# Reading a minibinder's interface with TsaE

The starting design is a 66-residue minibinder against the Arenimonas tRNA threonylcarbamoyladenosine biosynthesis protein TsaE.

Target: MTAHAADSRSPEDTAALAARLAAVCPPGMTVHLHGDLGAGKSTFARAFLQALGVRGAIKSPTYTLIETYALSDGLDAVHMDLYRIADPDEVDYLSLDDYDGRSRVMLVEWPERGEGHIPPADLRIDLAGEGDVRRIRIDARTADGAAWLAASGLNAA

Starting design: SDLDALEFESPEQRRQVEETVEKLEKALEAGNKKKAKKYYRELLFITHGEEPFRRVFMRIVKRYEQ

This is the structural model for those sequences.
Amino acid sequence: MTAHAADSRSPEDTAALAARLAAVCPPGMTVHLHGDLGAGKSTFARAFLQALGVRGAIKSPTYTLIETYALSDGLDAVHMDLYRIADPDEVDYLSLDDYDGRSRVMLVEWPERGEGHIPPADLRIDLAGEGDVRRIRIDARTADGAAWLAASGLNAA
Amino acid sequence: SDLDALEFESPEQRRQVEETVEKLEKALEAGNKKKAKKYYRELLFITHGEEPFRRVFMRIVKRYEQ
Repeated sequence: MTAHAADSRSPEDTAALAARLAAVCPPGMTVHLHGDLGAGKSTFARAFLQALGVRGAIKSPTYTLIETYALSDGLDAVHMDLYRIADPDEVDYLSLDDYDGRSRVMLVEWPERGEGHIPPADLRIDLAGEGDVRRIRIDARTADGAAWLAASGLNAA
Repeated sequence: SDLDALEFESPEQRRQVEETVEKLEKALEAGNKKKAKKYYRELLFITHGEEPFRRVFMRIVKRYEQ
């Protein structure tokens, strides 16, 4: 019970999946979002943040590389997009260690661009698709990730 | 200056970048990594994270990390 796969036929389907995970997200989780441009990574991330209670405008971190949001429980949600990173050492300047023990979740788009410099995933999410259908695969990468996925009910056969 | 090759949106943006780079450099010289990271993130905000700026900022940072 360490993986889940689903088809998404709309941004609303992708958002519903994100909301289910966010509803039971434990503190201190890291999610790596993999997929090509337009695969739905930002749709997933935005819906996840909204489900955690982030209000107002959710800014795309494509240019700033990182956006942070204070949550009502005193923790932060961190959203990174590493697509435009020119040098992996730049990740060291995003102050990720400031969130050690203080984040609910860290969502990382294009994590391969920061390999060696970002926290390892508790969940890896692959989004791929052609046309109106997205294939979404969620893989737990740690024991905590597996417990999270199980609590979400997504991996119940 | 490293900044002379960059295309700024306005004189105000240039001034903000120049001032923040000076603060970044002072933090790097002092070994104050917390402040250096703070000023680096401010530079990303001021410049909208655009790649020509980030390349210059990383070049500046690397001069102090030898």

The binder's second and third helices lie against a largely acidic patch. From helix 2, Lys37, Tyr40 and Arg41 reach the target's Glu90, Tyr93, Leu94 and Asp97. From helix 3, Arg54, Met58 and Lys62 meet target Asp87, Asp89 and Glu90, while Val61 and Glu65 touch target Tyr93.

All structures and binding effects here are computed, not measured. Each variant carries substitutions in the template, the best binder so far, and is compared with it.

## 1. Position 58

What does histidine in place of Met58 do?

Result: Predicted binding is reduced. Met58, in helix 3, packs against target Asp89 and Glu90, whereas the variant has no reliable placement. A rigid ring may fit here less well than a flexible chain.

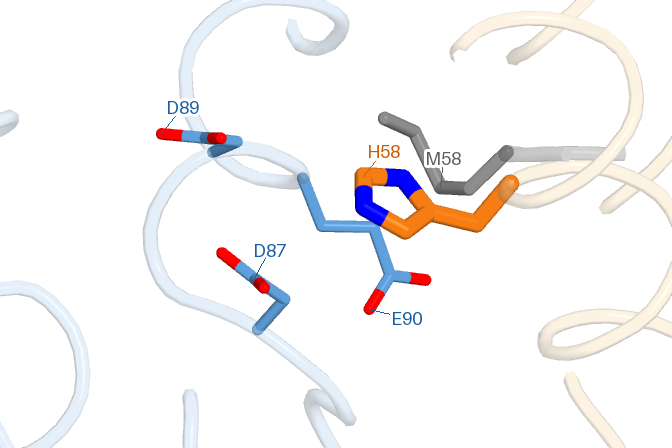
Histidine in place of Met58 near target Asp87, Asp89 and Glu90, with the old side chain gray, the new one orange and target residues blue. These views use one predicted model apiece and draw its polar contacts as dashes; some don't hold up in repeat predictions, and the text doesn't count them.

## 2. Position 65

How does aspartate in place of Glu65 fare?

Result: Predicted binding is unchanged. The shorter acid loses the hydrogen bond to target Tyr93, and binder Arg41 loses its own to target Tyr99. Neither bond appears essential.

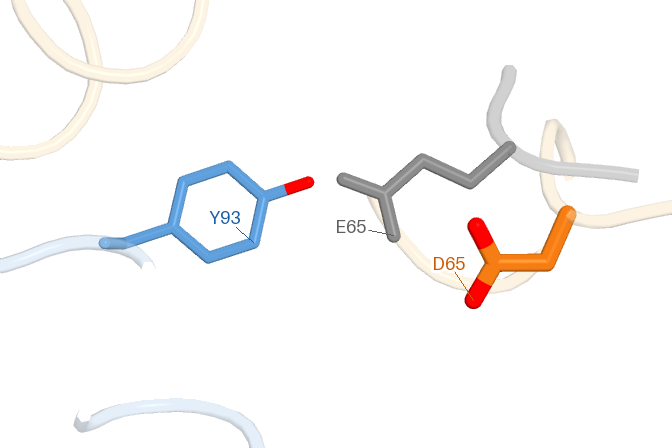
Aspartate in place of Glu65, beside target Tyr93.

## 3. Positions 54 and 58

What follows from asparagine in place of Arg54 and tyrosine in place of Met58?

Result: The pair reduces predicted binding and leaves the pose uncertain. Arg54 packs on target Leu65, hydrogen-bonds to the backbone of target Arg84 and forms a salt bridge with target Glu90. Asparagine lacks that reach and charge, but the ring at 58 could also be responsible.

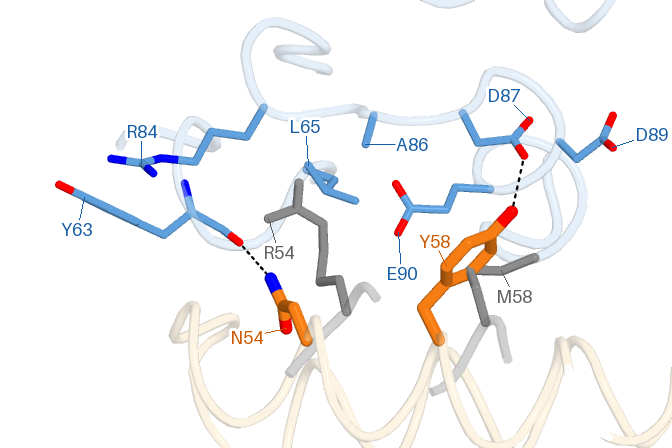
Asparagine in place of Arg54 and tyrosine in place of Met58, near target Leu65, Arg84, Asp89 and Glu90.

## 4. Positions 37 and 61

What about leucine in place of Lys37 and isoleucine in place of Val61?

Result: Predicted binding is reduced, with no dependable pose. Both original residues pack on target Tyr93, and Lys37 also pairs with target Asp97. Leucine cannot make polar contacts, a possible cause, though this variant cannot separate the substitutions.

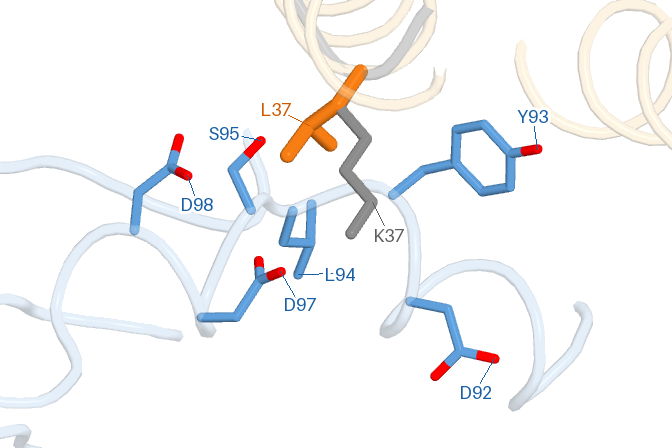
Leucine in place of Lys37, overlaid on the template's pose, near target Tyr93, Ser95 and Asp97.

## 5. Positions 41 and 61

How does methionine in place of Arg41 fare with isoleucine in place of Val61?

Result: Together they leave predicted binding unchanged. Methionine keeps the packing on target Leu94 without the hydrogen bond to target Tyr99, and isoleucine packs on target Tyr93 as valine does. This tolerance points to Leu37 as the likelier problem in variant 4.

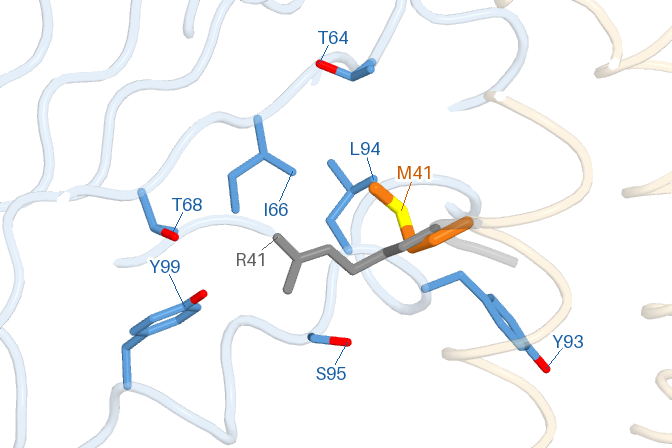
Methionine in place of Arg41, near target Tyr93, Leu94 and Tyr99.

## 6. Positions 51 and 61

What comes of aspartate in place of Glu51 and isoleucine in place of Val61?

Result: Predicted binding is improved, and this variant becomes the template. Glu51 only packs on target Ala86, whereas Asp51 forms a salt bridge with target Arg84. That arginine also gains a hydrogen bond to the backbone of binder Gly49, though it now lies near the like-charged binder Arg54. Ile61 stays on target Tyr93, and binder Arg41 loses its bond to target Tyr99.

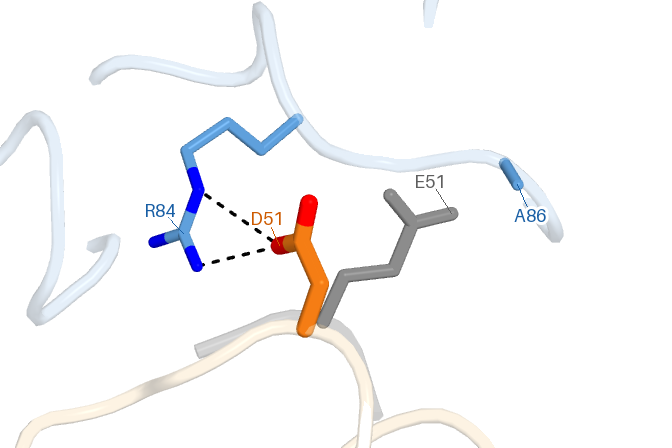
Aspartate in place of Glu51, near target Arg84 and Ala86.

## 7. Position 58

What does arginine in place of Met58 do?

Result: Predicted binding is greatly reduced, and no convincing pose emerges. A positive charge might seem suited to target Asp89 and Glu90, but methionine's slim, uncharged chain apparently packs against them better.

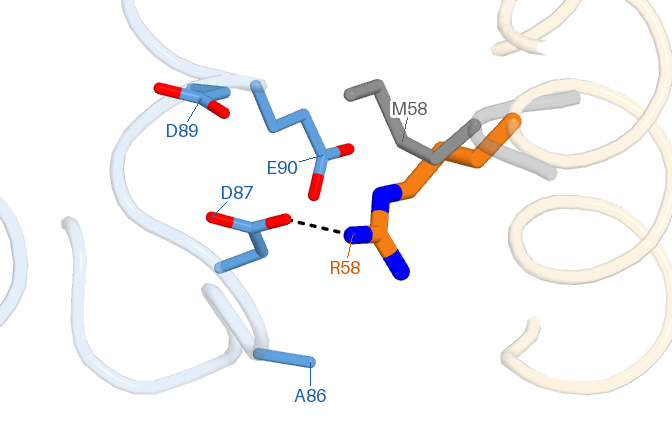
Arginine in place of Met58, near target Asp87, Asp89 and Glu90.

## 8. Position 61

What happens with valine in place of Ile61?

Result: The reversal leaves predicted binding unchanged, as either residue packs on target Tyr93. This suggests that Asp51 accounts for the gain in variant 6. The template keeps isoleucine.

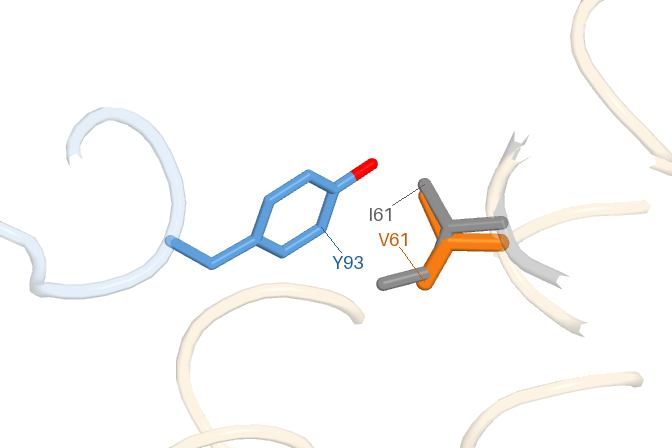
Valine in place of Ile61, beside target Tyr93.

## 9. Position 37

How does glutamine in place of Lys37 fare?

Result: Glutamine improves predicted binding and joins the template. It gives up the salt bridge to target Asp97, but hydrogen-bonds to the backbone of target Asp92 and packs on target Tyr93 and Ser95. Binder Lys34 gains a salt bridge with target Asp98. The amide's backbone bond, which leucine could not supply, plausibly helps.

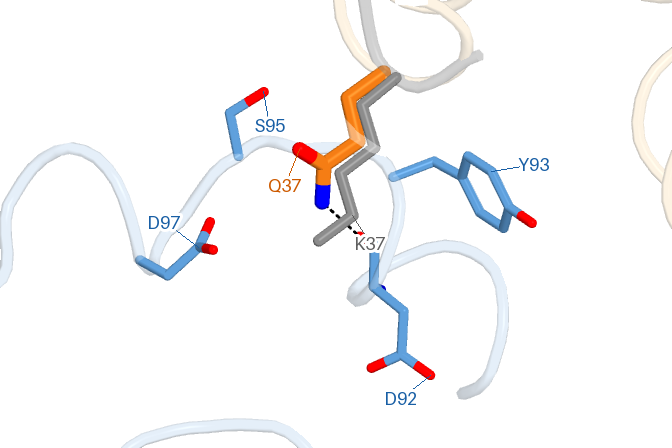
Glutamine in place of Lys37, near target Asp92, Tyr93, Ser95 and Asp97.

## 10. Positions 40 and 50

What follows from leucine in place of Tyr40 and isoleucine in place of Glu50?

Result: Predicted binding is sharply reduced, and the placement becomes unreliable. Tyr40 hydrogen-bonds to target Glu90 and packs on it and on target Tyr93, while the loop residue Glu50 only grazes target Arg84. Losing the ring and hydroxyl seems the likelier cause, though neither substitution is tested alone.

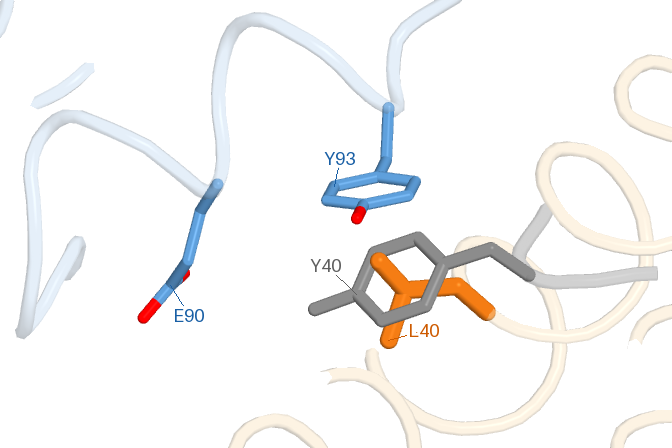
Leucine in place of Tyr40, near target Glu90 and Tyr93.

## 11. Position 49

What does tryptophan in place of Gly49 do?

Result: Predicted binding is improved, so Trp49 is carried forward. This loop position keeps its backbone hydrogen bond to target Arg84, and the new ring packs on target Tyr63 and Thr64 and hydrogen-bonds to the latter's backbone. The added surface probably outweighs binder Lys62's lost packing on target Asp89.

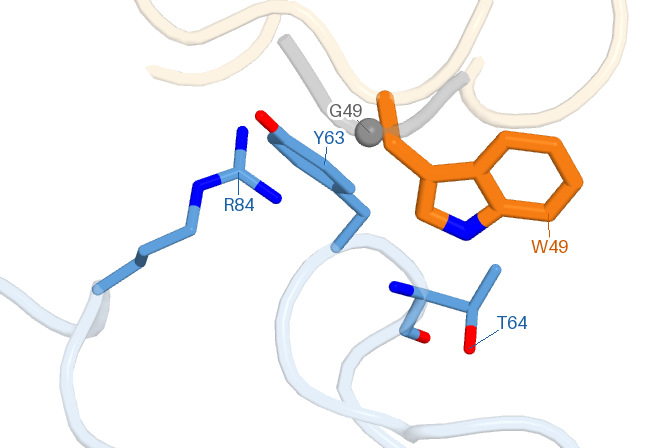
Tryptophan in place of Gly49, near target Tyr63, Thr64 and Arg84.

## 12. Positions 41 and 54

What about tyrosine in place of Arg41 and asparagine in place of Arg54?

Result: A large reduction in predicted binding follows, with no trustworthy pose. Arg41 by now only brushes target Tyr93, Leu94 and Ser95, whereas Arg54 holds target Leu65, Arg84 and Glu90. Suspicion falls on Asn54, although tyrosine may also crowd the interface.

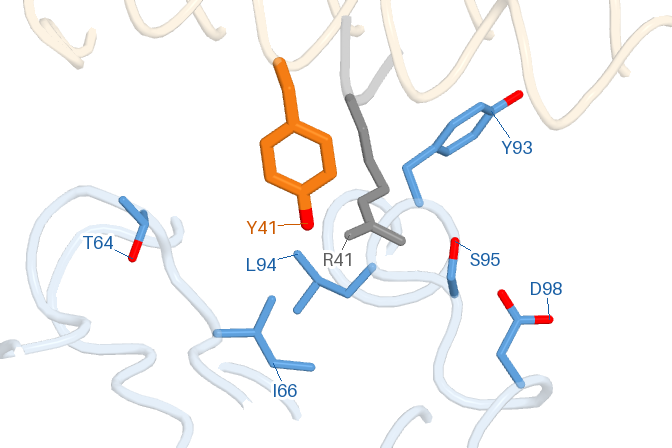
Tyrosine in place of Arg41, near target Tyr93, Leu94 and Ser95.

## 13. Positions 52 and 65

How does alanine in place of Pro52 fare with threonine in place of Glu65?

Result: The pair improves predicted binding, and both enter the template. Position 52 makes no lasting target contact either way. Thr65 gives up the hydrogen bond to target Tyr93 and only skims it, but also removes a negative charge near target Asp89. Less repulsion or a steadier helix 3 could explain the gain.

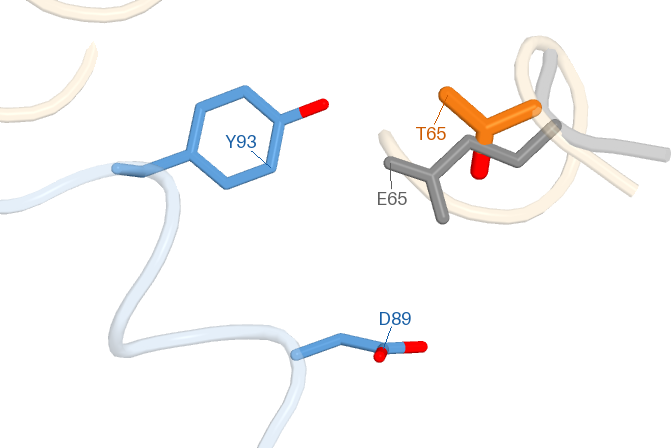
Threonine in place of Glu65, near target Asp89 and Tyr93.

## 14. Positions 37 and 54

What comes of lysine in place of Gln37 and histidine in place of Arg54?

Result: Predicted binding is greatly reduced, and the pose is in doubt. The variant removes glutamine's hydrogen bonds to target Asp92 and, in this template, Asp97. Because earlier templates dock with Lys37, the larger problem may be histidine, a short and mostly neutral stand-in for the arginine that reaches target Glu90.

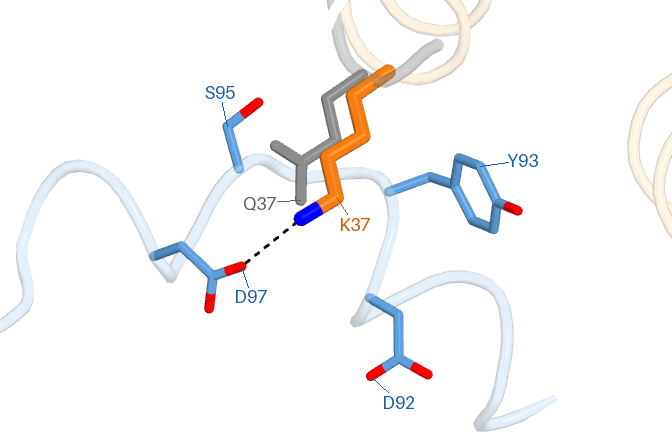
Lysine in place of Gln37, near target Asp92, Tyr93, Ser95 and Asp97.

## 15. Positions 37 and 58

What follows from tryptophan in place of Gln37 and arginine in place of Met58?

Result: Predicted binding is much reduced, without a credible pose. Glutamine's bonds to target Asp92 and Asp97 and methionine's packing on target Asp89 and Glu90 are both given up. Arg58 alone has a similar effect in variant 7, so tryptophan's share is unknown.

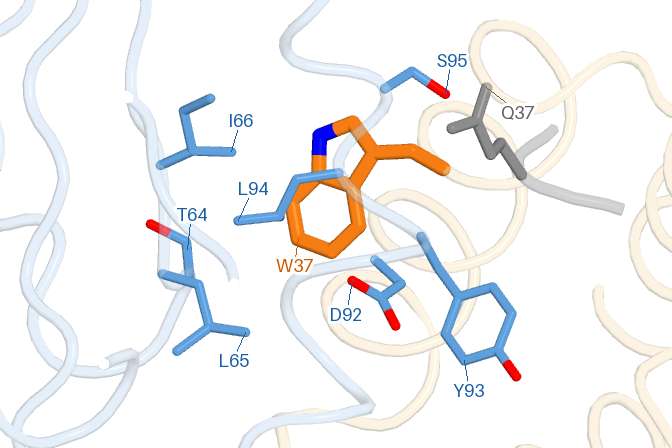
Tryptophan in place of Gln37, near target Asp92, Tyr93 and Ser95.

## 16. Position 44

What does alanine in place of Leu44 do?

Result: Alanine reduces predicted binding. Leu44, in helix 2, only lightly touches target Glu90 and Leu94, and alanine makes no steady contact. Binder Gln37, Trp49 and Arg54 each lose a hydrogen bond, though the last two gain some packing. Leucine may therefore brace its neighbors.

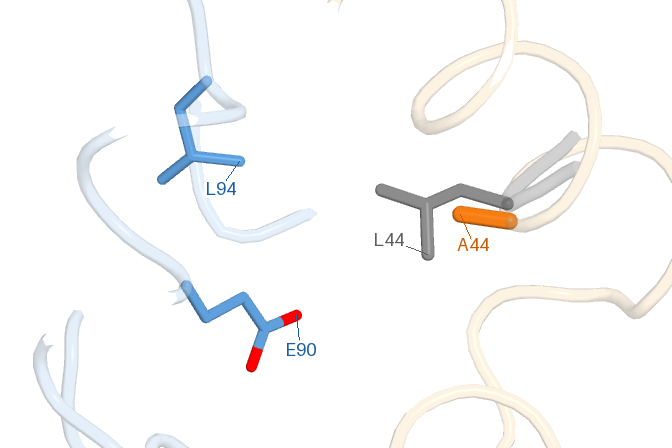
Alanine in place of Leu44, near target Glu90 and Leu94.

## 17. Position 61

How does methionine in place of Ile61 fare?

Result: Predicted binding is greatly reduced. Methionine still packs on target Tyr93, so the contacts do not explain the loss.

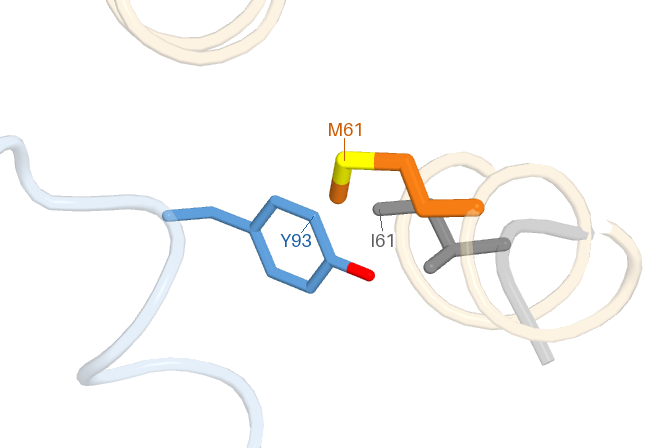
Methionine in place of Ile61, beside target Tyr93.

## The final design

The best design is variant 13, which carries Gln37, Trp49, Asp51, Ala52, Ile61 and Thr65. Its predicted binding is greatly improved over the start, and its interface is modelled with confidence.

Final design: SDLDALEFESPEQRRQVEETVEKLEKALEAGNKKKAQKYYRELLFITHWEDAFRRVFMRIIKRYTQ

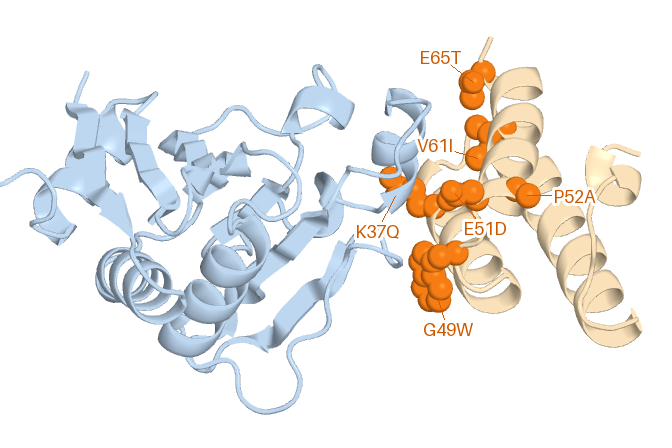
The final complex, with the target pale blue, the binder pale orange and side chains that differ from the start as orange spheres.

## What this target wants

The predictions favor a binder that surrounds target Tyr93 with Leu28, Ala36, Gln37, Tyr40 and a branched isoleucine or valine at 61. Glutamine at 37 adds hydrogen bonds to target Asp92 and Asp97. Target Glu90 is met by Tyr40's hydroxyl, Arg54's long charged chain and Met58's flexible, neutral one, although positions 40 and 54 are only ever changed alongside others. Binder Lys34 and Lys62 pair with the flanking aspartates.

At the target's loops, the predictions favor a large aromatic at 49 against Tyr63 and Thr64, and aspartate at 51 facing Arg84. They disfavor histidine or arginine at 58, methionine at 61, alanine at 44 and, less certainly, leucine at 37 or 40 and shorter side chains at 54.